Target, an Hpt domain-containing protein from a Xanthomonadales bacterium: MSTDQALLELYFESLANRRGELQRGWDELRTGVGDEATVQRIKNHLHQLAGSAGAYGFAGLGDAARTLELVCADWLGAESAARDDVDRFSRRSQGDFDELDYQLEFVLQRAASA

Starting binder, a nanobody (VHH): QVQLVESGGGLAKPGGSLRLSCVATGTISNIEFMGWYRQAPGKDRELVAEIMSVGIKRYADSVKGRFTISRDDAKNAVYLQMSDLKSEDTAVYYCNIVILRVRRGRERLYDYWGQGTRVTVSS

Predicted starting complex, target first:
């Protein structure tokens, strides 16, 4: 196994773990259980995805992560009184999350093919 | 809109070599993955080798050290050099390309597959 292939396979494992964290965090928003810290945690995962995906050639994943990261940043940057409730925020942003999850699923299905 | 033309399959003896070629034509843009899969009779399709747009290569354990994948971006082509062939390598080999396209303002990944080229390894 080449060093490049080994690093790629570790990256796939990290993507699988991160997808689970993102799905769990997003479910907390959808059910109204989450709060500002939940959105911040999601944003941090997205920041790391957006910064790393291009090194492995996953331009679509990087773009989807950046898009949702900016949506989270906008919500976090609003004053507390002006913010949507987290469940409302998640509903209006669900399309961006779905695009991200689509990209993650595609890459992870390729990883499982070997 | 995208067509894949495979060639290079055929009959080989154990220990022999073959080189598979696949050329993509049509509206080709941002290719994220290029690769080869195979399917033996009675088995599921499996990855043989893939090469990413950034040049990282991945191989199935069963072919490491014997097969080499490469790509030629000027021709939108992917190749599989098969050496030290074994009877277990007998299968139909499929070229696969994944293209990132913008559709309706969204990025979508599209799989394209060749029709397959048969490789038979027999003593």
């Amino acid at each position: 196994m080449s060093t490049d292939q080994a690093l790629l396979e570790l990256y796939f494992e990290s993507l699988a773990n991160r997808r689970g964290e993102l799905q769990r965090g997003w479910d907390e928003l959808r059910t109204g259980v989450g709060d500002e810290a939940t959105v911040q945690r999601i944003k941090n995962h997205l920041h790391q995805l957006a910064g790393s995906a291009g090194a492995y050639g996953f331009a679509g994943l990087g773009d989807a992560a950046r898009t949702l990261e900016l949506v989270c940043a906008d919500w976090l940057g609003a004053e507390s009184a002006a913010r949507d409730d987290v469940d409302r925020f998640s509903r209006r942003s669900q399309g961006d999350f779905d695009e991200l999850d689509y990209q993650l699923e595609f890459v992870l299905q390729r990883a499982a093919s070997a | 809109q995208v067509q894949l033309v495979e060639s290079g399959g055929g009959l080989a003896k154990p220990g022999g070599s073959l080189r598979l070629s696949c050329v993509a034509t049509g509206t080709i843009s941002n290719i994220e993955f290029m690769g080869w899969y195979r399917q033996a009779p009675g088995k599921d399709r499996e990855l043989v080798a893939e090469i990413m747009s950034v040049g990282i290569k991945r191989y199935a354990d069963s072919v490491k050290g014997r097969f080499t994948i490469s790509r030629d971006d000027a021709k939108n082509a992917v190749y599989l050099q098969m050496s030290d062939l074994k009877s277990e390598d007998t299968a139909v080999y499929y070229c696969n390309i994944v293209i990132l396209r913008v559709r309706r303002g969204r990025e979508r990944l599209y799989d394209y597959w060749g029709q397959g080229t048969r490789v038979t390894v027999s003593s």

The site was largely helical. It included the target's Leu8, Phe12, Tyr56, Tyr102 and Phe106, the charged Glu9, Asp63, Glu99 and Arg110, and a loop at Gly57 and Phe58. All three CDRs and a few framework residues contacted it. Numbering is sequential along each chain, rather than by an antibody scheme. Every structure and every gain, loss or tie described here was computed, not measured.

## Design 1: N96Q and R108W

Together, N96Q and R108W in CDR3 were predicted to impair binding relative to the starting nanobody. Gln96 kept the hydrogen bond to target Arg110. Trp108 still lay against target Tyr102 but could not reproduce arginine's salt bridge to Glu99, and binder Asp111 lost its bridge to Arg110. Either substitution could have been responsible.

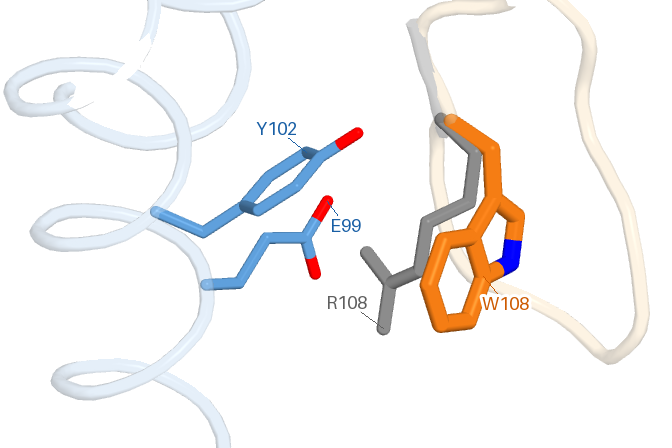
R108W beside target Glu99 and Tyr102, with the old side chain gray, the new one orange and target residues blue. Each close-up shows one of several predicted models, with close polar atoms joined by dashes; only those that persist from model to model count as bonds in the text.

## Design 2: L109F

With L109F in CDR3, predicted affinity increased over the start. Leucine had rested against target Phe106. Phenylalanine kept that contact and the backbone hydrogen bond to Tyr102, while also packing against Tyr102 and Gln103, so the larger ring probably filled this aromatic patch better. Elsewhere, binder Arg58 gained a salt bridge to target Glu9, and binder Glu32 lost its hydrogen bonds to the target backbone. This became the best design so far.

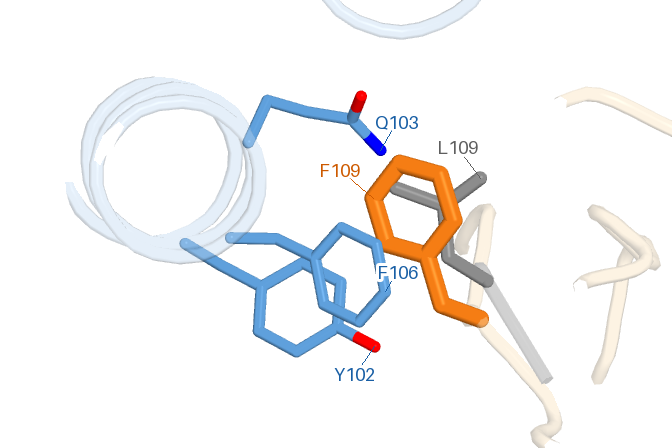
L109F with target Tyr102, Gln103 and Phe106.

## Design 3: F33I

The CDR1 substitution F33I was inferior by the score to the best design so far. Phe33 had spanned target Phe58, Phe106 and Arg110, whereas isoleucine reached only the last two. Several CDR2 contacts also disappeared, suggesting that the ring helped seat the neighbouring loop.

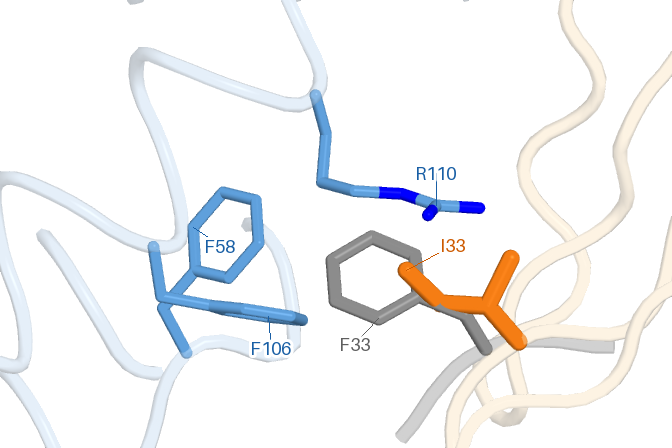
F33I with target Phe58, Phe106 and Arg110.

## Design 4: V98T

V98T in CDR3 lowered predicted affinity sharply. Threonine kept valine's contact with target Phe106 and even added a hydrogen bond to Arg110. Burying a hydroxyl beside an aromatic ring may have cost more in lost hydration than that bond repaid.

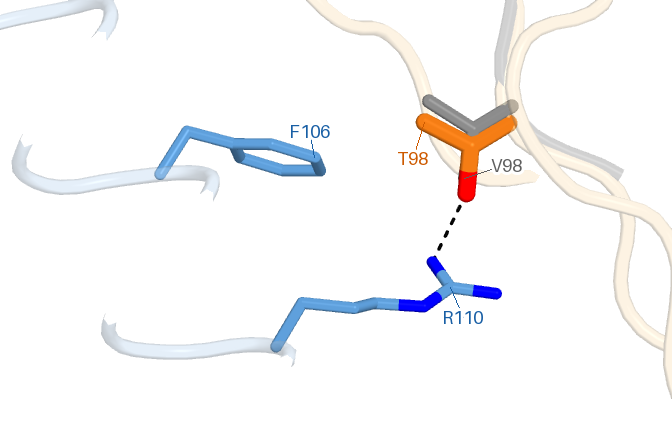
V98T with target Phe106 and Arg110.

## Design 5: Y59H and R108F

Pairing Y59H in CDR2 with R108F was predicted to impair binding severely. Tyr59 had made a backbone hydrogen bond to target Gln5, and Arg108 had engaged target Glu99 and Tyr102. The variant could not be placed reliably on the target, leaving no new contacts to interpret.

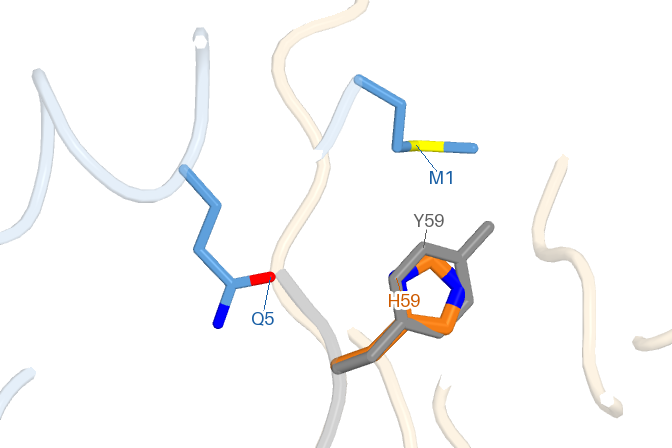
Y59H near target Met1 and Gln5, with the variant laid onto the earlier design's pose.

## Design 6: Y59Q and R108P

For Y59Q with R108P, predicted affinity fell steeply. Again the binding arrangement was uncertain, so the fate of the contacts with target Gln5, Glu99 and Tyr102 was unknown. Proline may have distorted CDR3, but its effect could not be separated from that of Gln59.

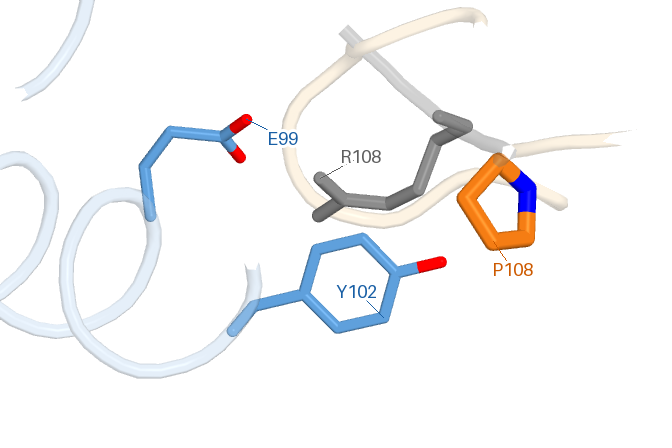
R108P with target Glu99 and Tyr102.

## Design 7: I99L and R101D

The CDR3 pair I99L and R101D was inferior by the score. Neither position touched the target consistently, before or after, so the contacts did not explain the result. A change in loop shape or overall charge was possible.

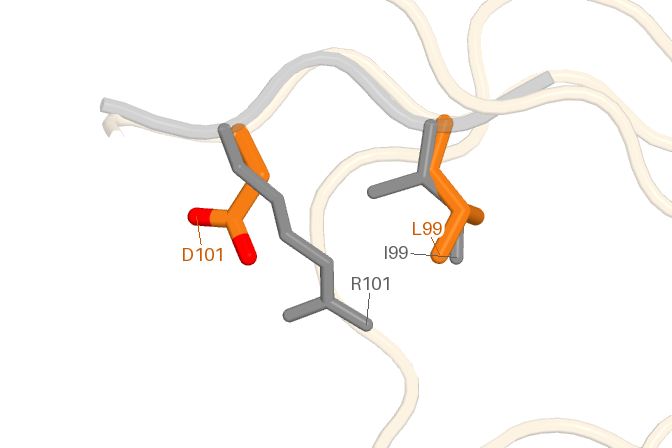
I99L and R101D, with no target residue close enough to be drawn.

## Design 8: R108L

On its own, R108L caused a large decrease in predicted affinity. Leucine had no charge to pair with target Glu99, but the model gave no dependable placement from which to establish a cause. A substitution at binder position 108 could thus unsettle the prediction even with Tyr59 intact.

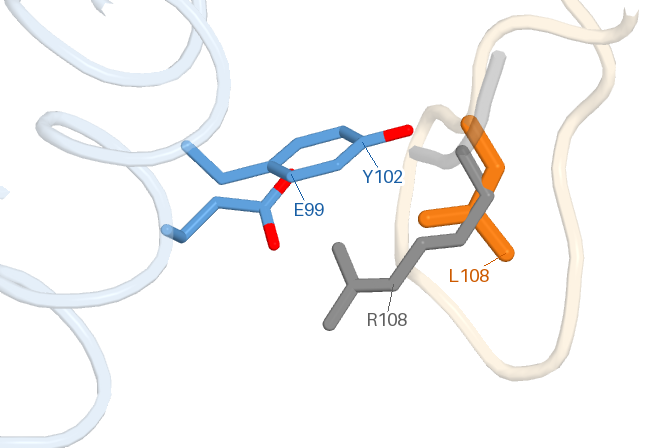
R108L with target Glu99 and Tyr102.

## Design 9: E107Q

E107Q in CDR3 was predicted to improve binding. Glutamate had held a negative charge close to target Asp63. Glutamine, similar in size but neutral, formed a hydrogen bond with it instead, apparently turning repulsion into attraction. The best design so far now carried L109F and E107Q.

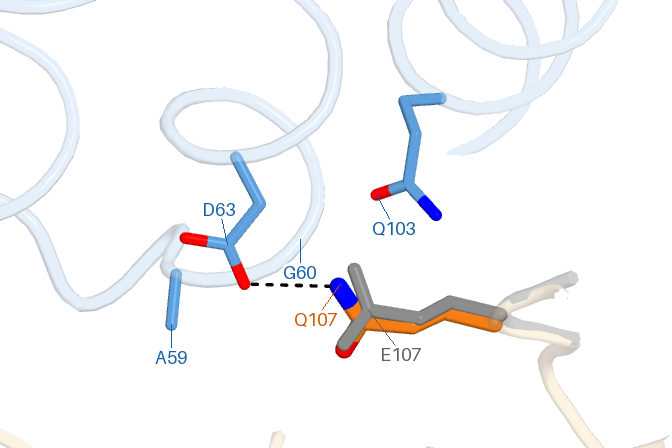
E107Q with target Ala59, Gly60, Asp63 and Gln103.

## Design 10: R58E and F109Y

Combining R58E in CDR2 with F109Y gave a design far inferior by the score. Arg58 had lain against target Gln5, Leu8, Phe12 and Ala111 and hydrogen-bonded to the backbone of Arg110 and Ala111. Glutamate kept only the Gln5 contact and brought a like charge near target Glu9. Tyr109 retained most of phenylalanine's contacts and hydrogen-bonded to target Gln103. The charge reversal was the likelier cause, although it was not tested alone.

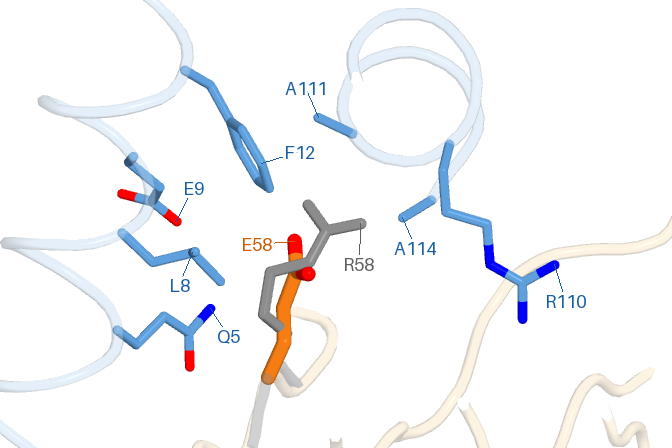
R58E with target Gln5, Leu8, Glu9, Phe12, Arg110, Ala111 and Ala114.

## Design 11: E32Q and D111E

Predicted affinity increased with E32Q in CDR1 and D111E in CDR3. Gln32, like glutamate before it, only grazed target Gly57, Phe58 and Ala59. Glu111 brushed target Phe106 as well as Arg110, which aspartate had also touched lightly. Binder Gln107 gained a backbone hydrogen bond to target Gln103. These small differences did not clearly explain the gain or assign it to either substitution. Both were carried into the best design so far.

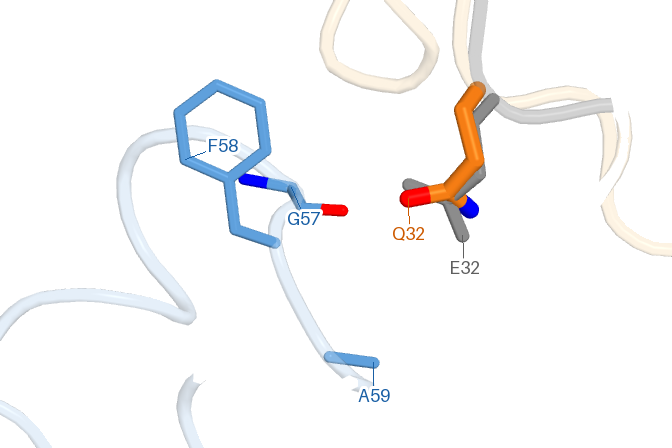
E32Q with target Gly57, Phe58 and Ala59.

## Design 12: F33H

F33H was predicted to impair binding. Phenylalanine's packing against target Phe58 and Arg110 gave way to glancing contacts, and binder Met52 lost touch with target Tyr56. Binder Glu111 gained a salt bridge to Arg110, evidently without compensating. Alongside F33I, this suggested a preference for a full-sized, nonpolar ring.

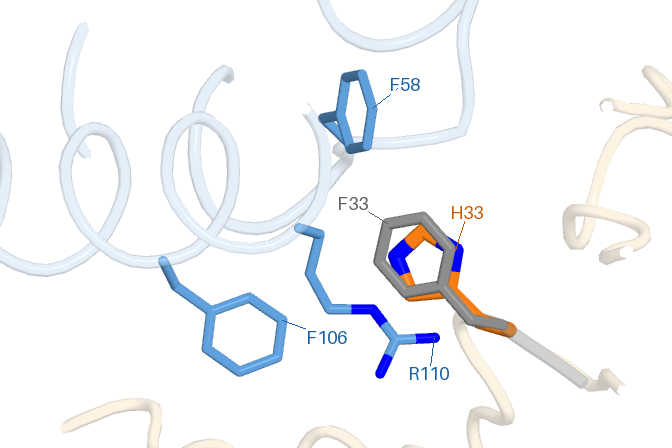
F33H with target Phe58, Phe106 and Arg110.

## Design 13: F109P

With F109P, predicted affinity dropped greatly. Proline still touched target Tyr102 and Phe106 but lost the Gln103 contact and the backbone hydrogen bond to Tyr102. Its missing amide hydrogen and constrained backbone probably suited this position poorly, despite a few new contacts elsewhere.

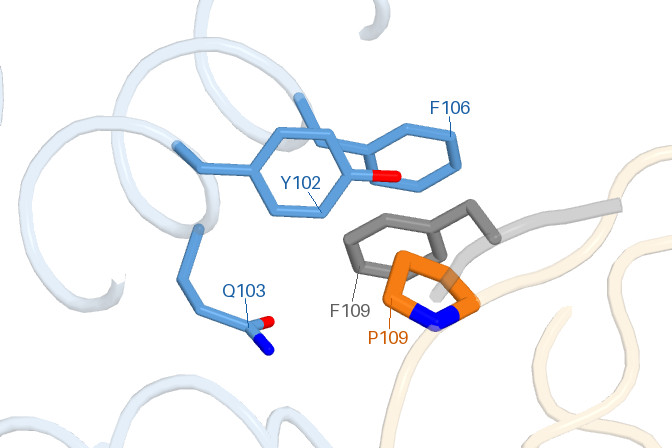
F109P with target Tyr102, Gln103 and Phe106.

## Design 14: R108I

R108I left predicted affinity essentially unchanged. Isoleucine gave up the salt bridge to target Glu99 and only skimmed Tyr102, while binder Tyr37 gained contact with target Ser113 and binder Glu111 paired with target Arg110. The Glu99 bridge was therefore dispensable here. The contacts did not explain the contrast with leucine, which had been tried in an earlier background. Arg108 was retained.

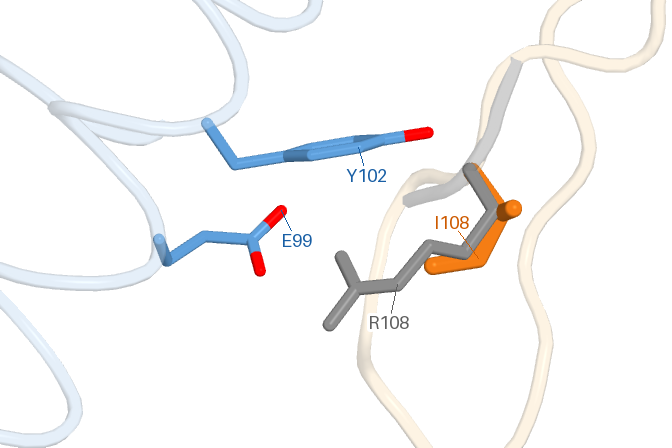
R108I with target Glu99 and Tyr102.

## Design 15: R108N

The R108N design was inferior by the score. Like isoleucine, asparagine lost the bridge to target Glu99 and made little contact with Tyr102, and binder Glu111 again paired with target Arg110. Such similar contacts gave no clear reason for the different outcomes.

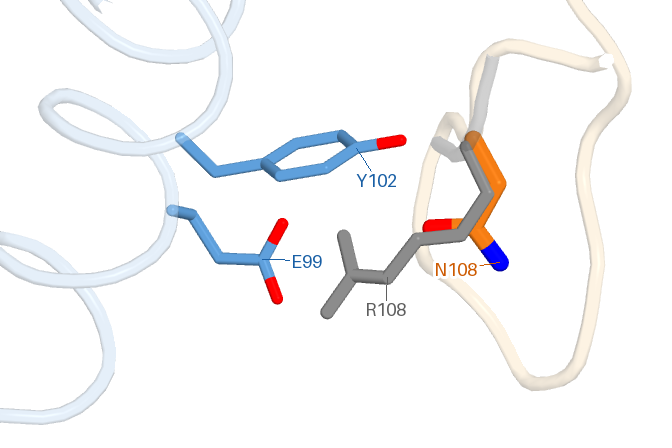
R108N with target Glu99 and Tyr102.

## Design 16: Y59L and F109M

Y59L together with F109M decreased predicted affinity. Both residues kept their backbone hydrogen bonds, to target Gln5 and Tyr102 respectively. Methionine lay against Tyr102 and Phe106 but missed Gln103, as Leu109 had. This was consistent with a benefit from the ring, though Leu59 could also have contributed.

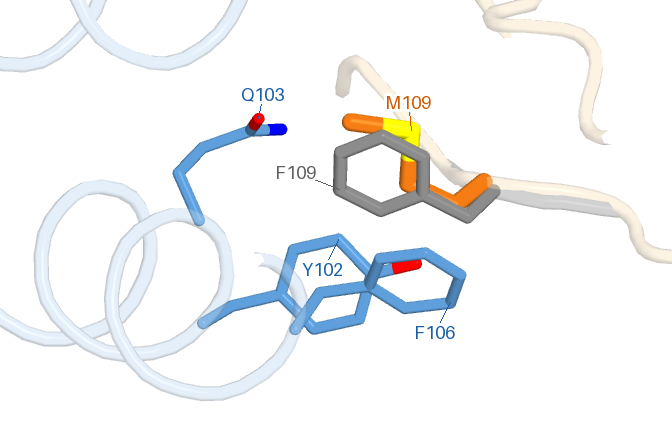
F109M with target Tyr102, Gln103 and Phe106.

## The final design and what the predictions favored

Design 11 was the best overall, carrying E32Q, E107Q, L109F and D111E. It was far superior to the start by the score, and its interface was modelled with confidence.

Final sequence: QVQLVESGGGLAKPGGSLRLSCVATGTISNIQFMGWYRQAPGKDRELVAEIMSVGIKRYADSVKGRFTISRDDAKNAVYLQMSDLKSEDTAVYYCNIVILRVRRGRQRFYEYWGQGTRVTVSS

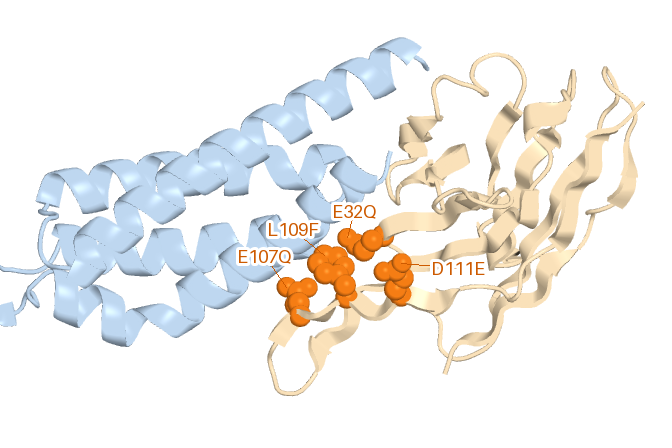
The final complex, with the target pale blue, the binder pale orange and side chains that differ from the start as orange spheres.

The predictions favored nonpolar packing around the target's aromatic residues: phenylalanine at binder position 109 against Tyr102, Gln103 and Phe106, valine at 98 against Phe106, and phenylalanine at 33 against Phe58 and Arg110. Binder Met52, Val54 and Ile56 covered the patch around target Leu8 and Tyr56, while binder Glu50 and Asn96 engaged target Arg110. Of these five, only Asn96 was varied, and never alone.

Near the target's acidic residues, the predictions favored neutral or positive partners: glutamine at binder position 107 beside Asp63 and, on less direct evidence, arginine at 58 beside Glu9. Arginine was the safest choice at 108, facing Glu99, although isoleucine matched it. The features to avoid were negative charges facing these acids, a hydroxyl at 98, smaller or more polar side chains at 33, and proline at 109.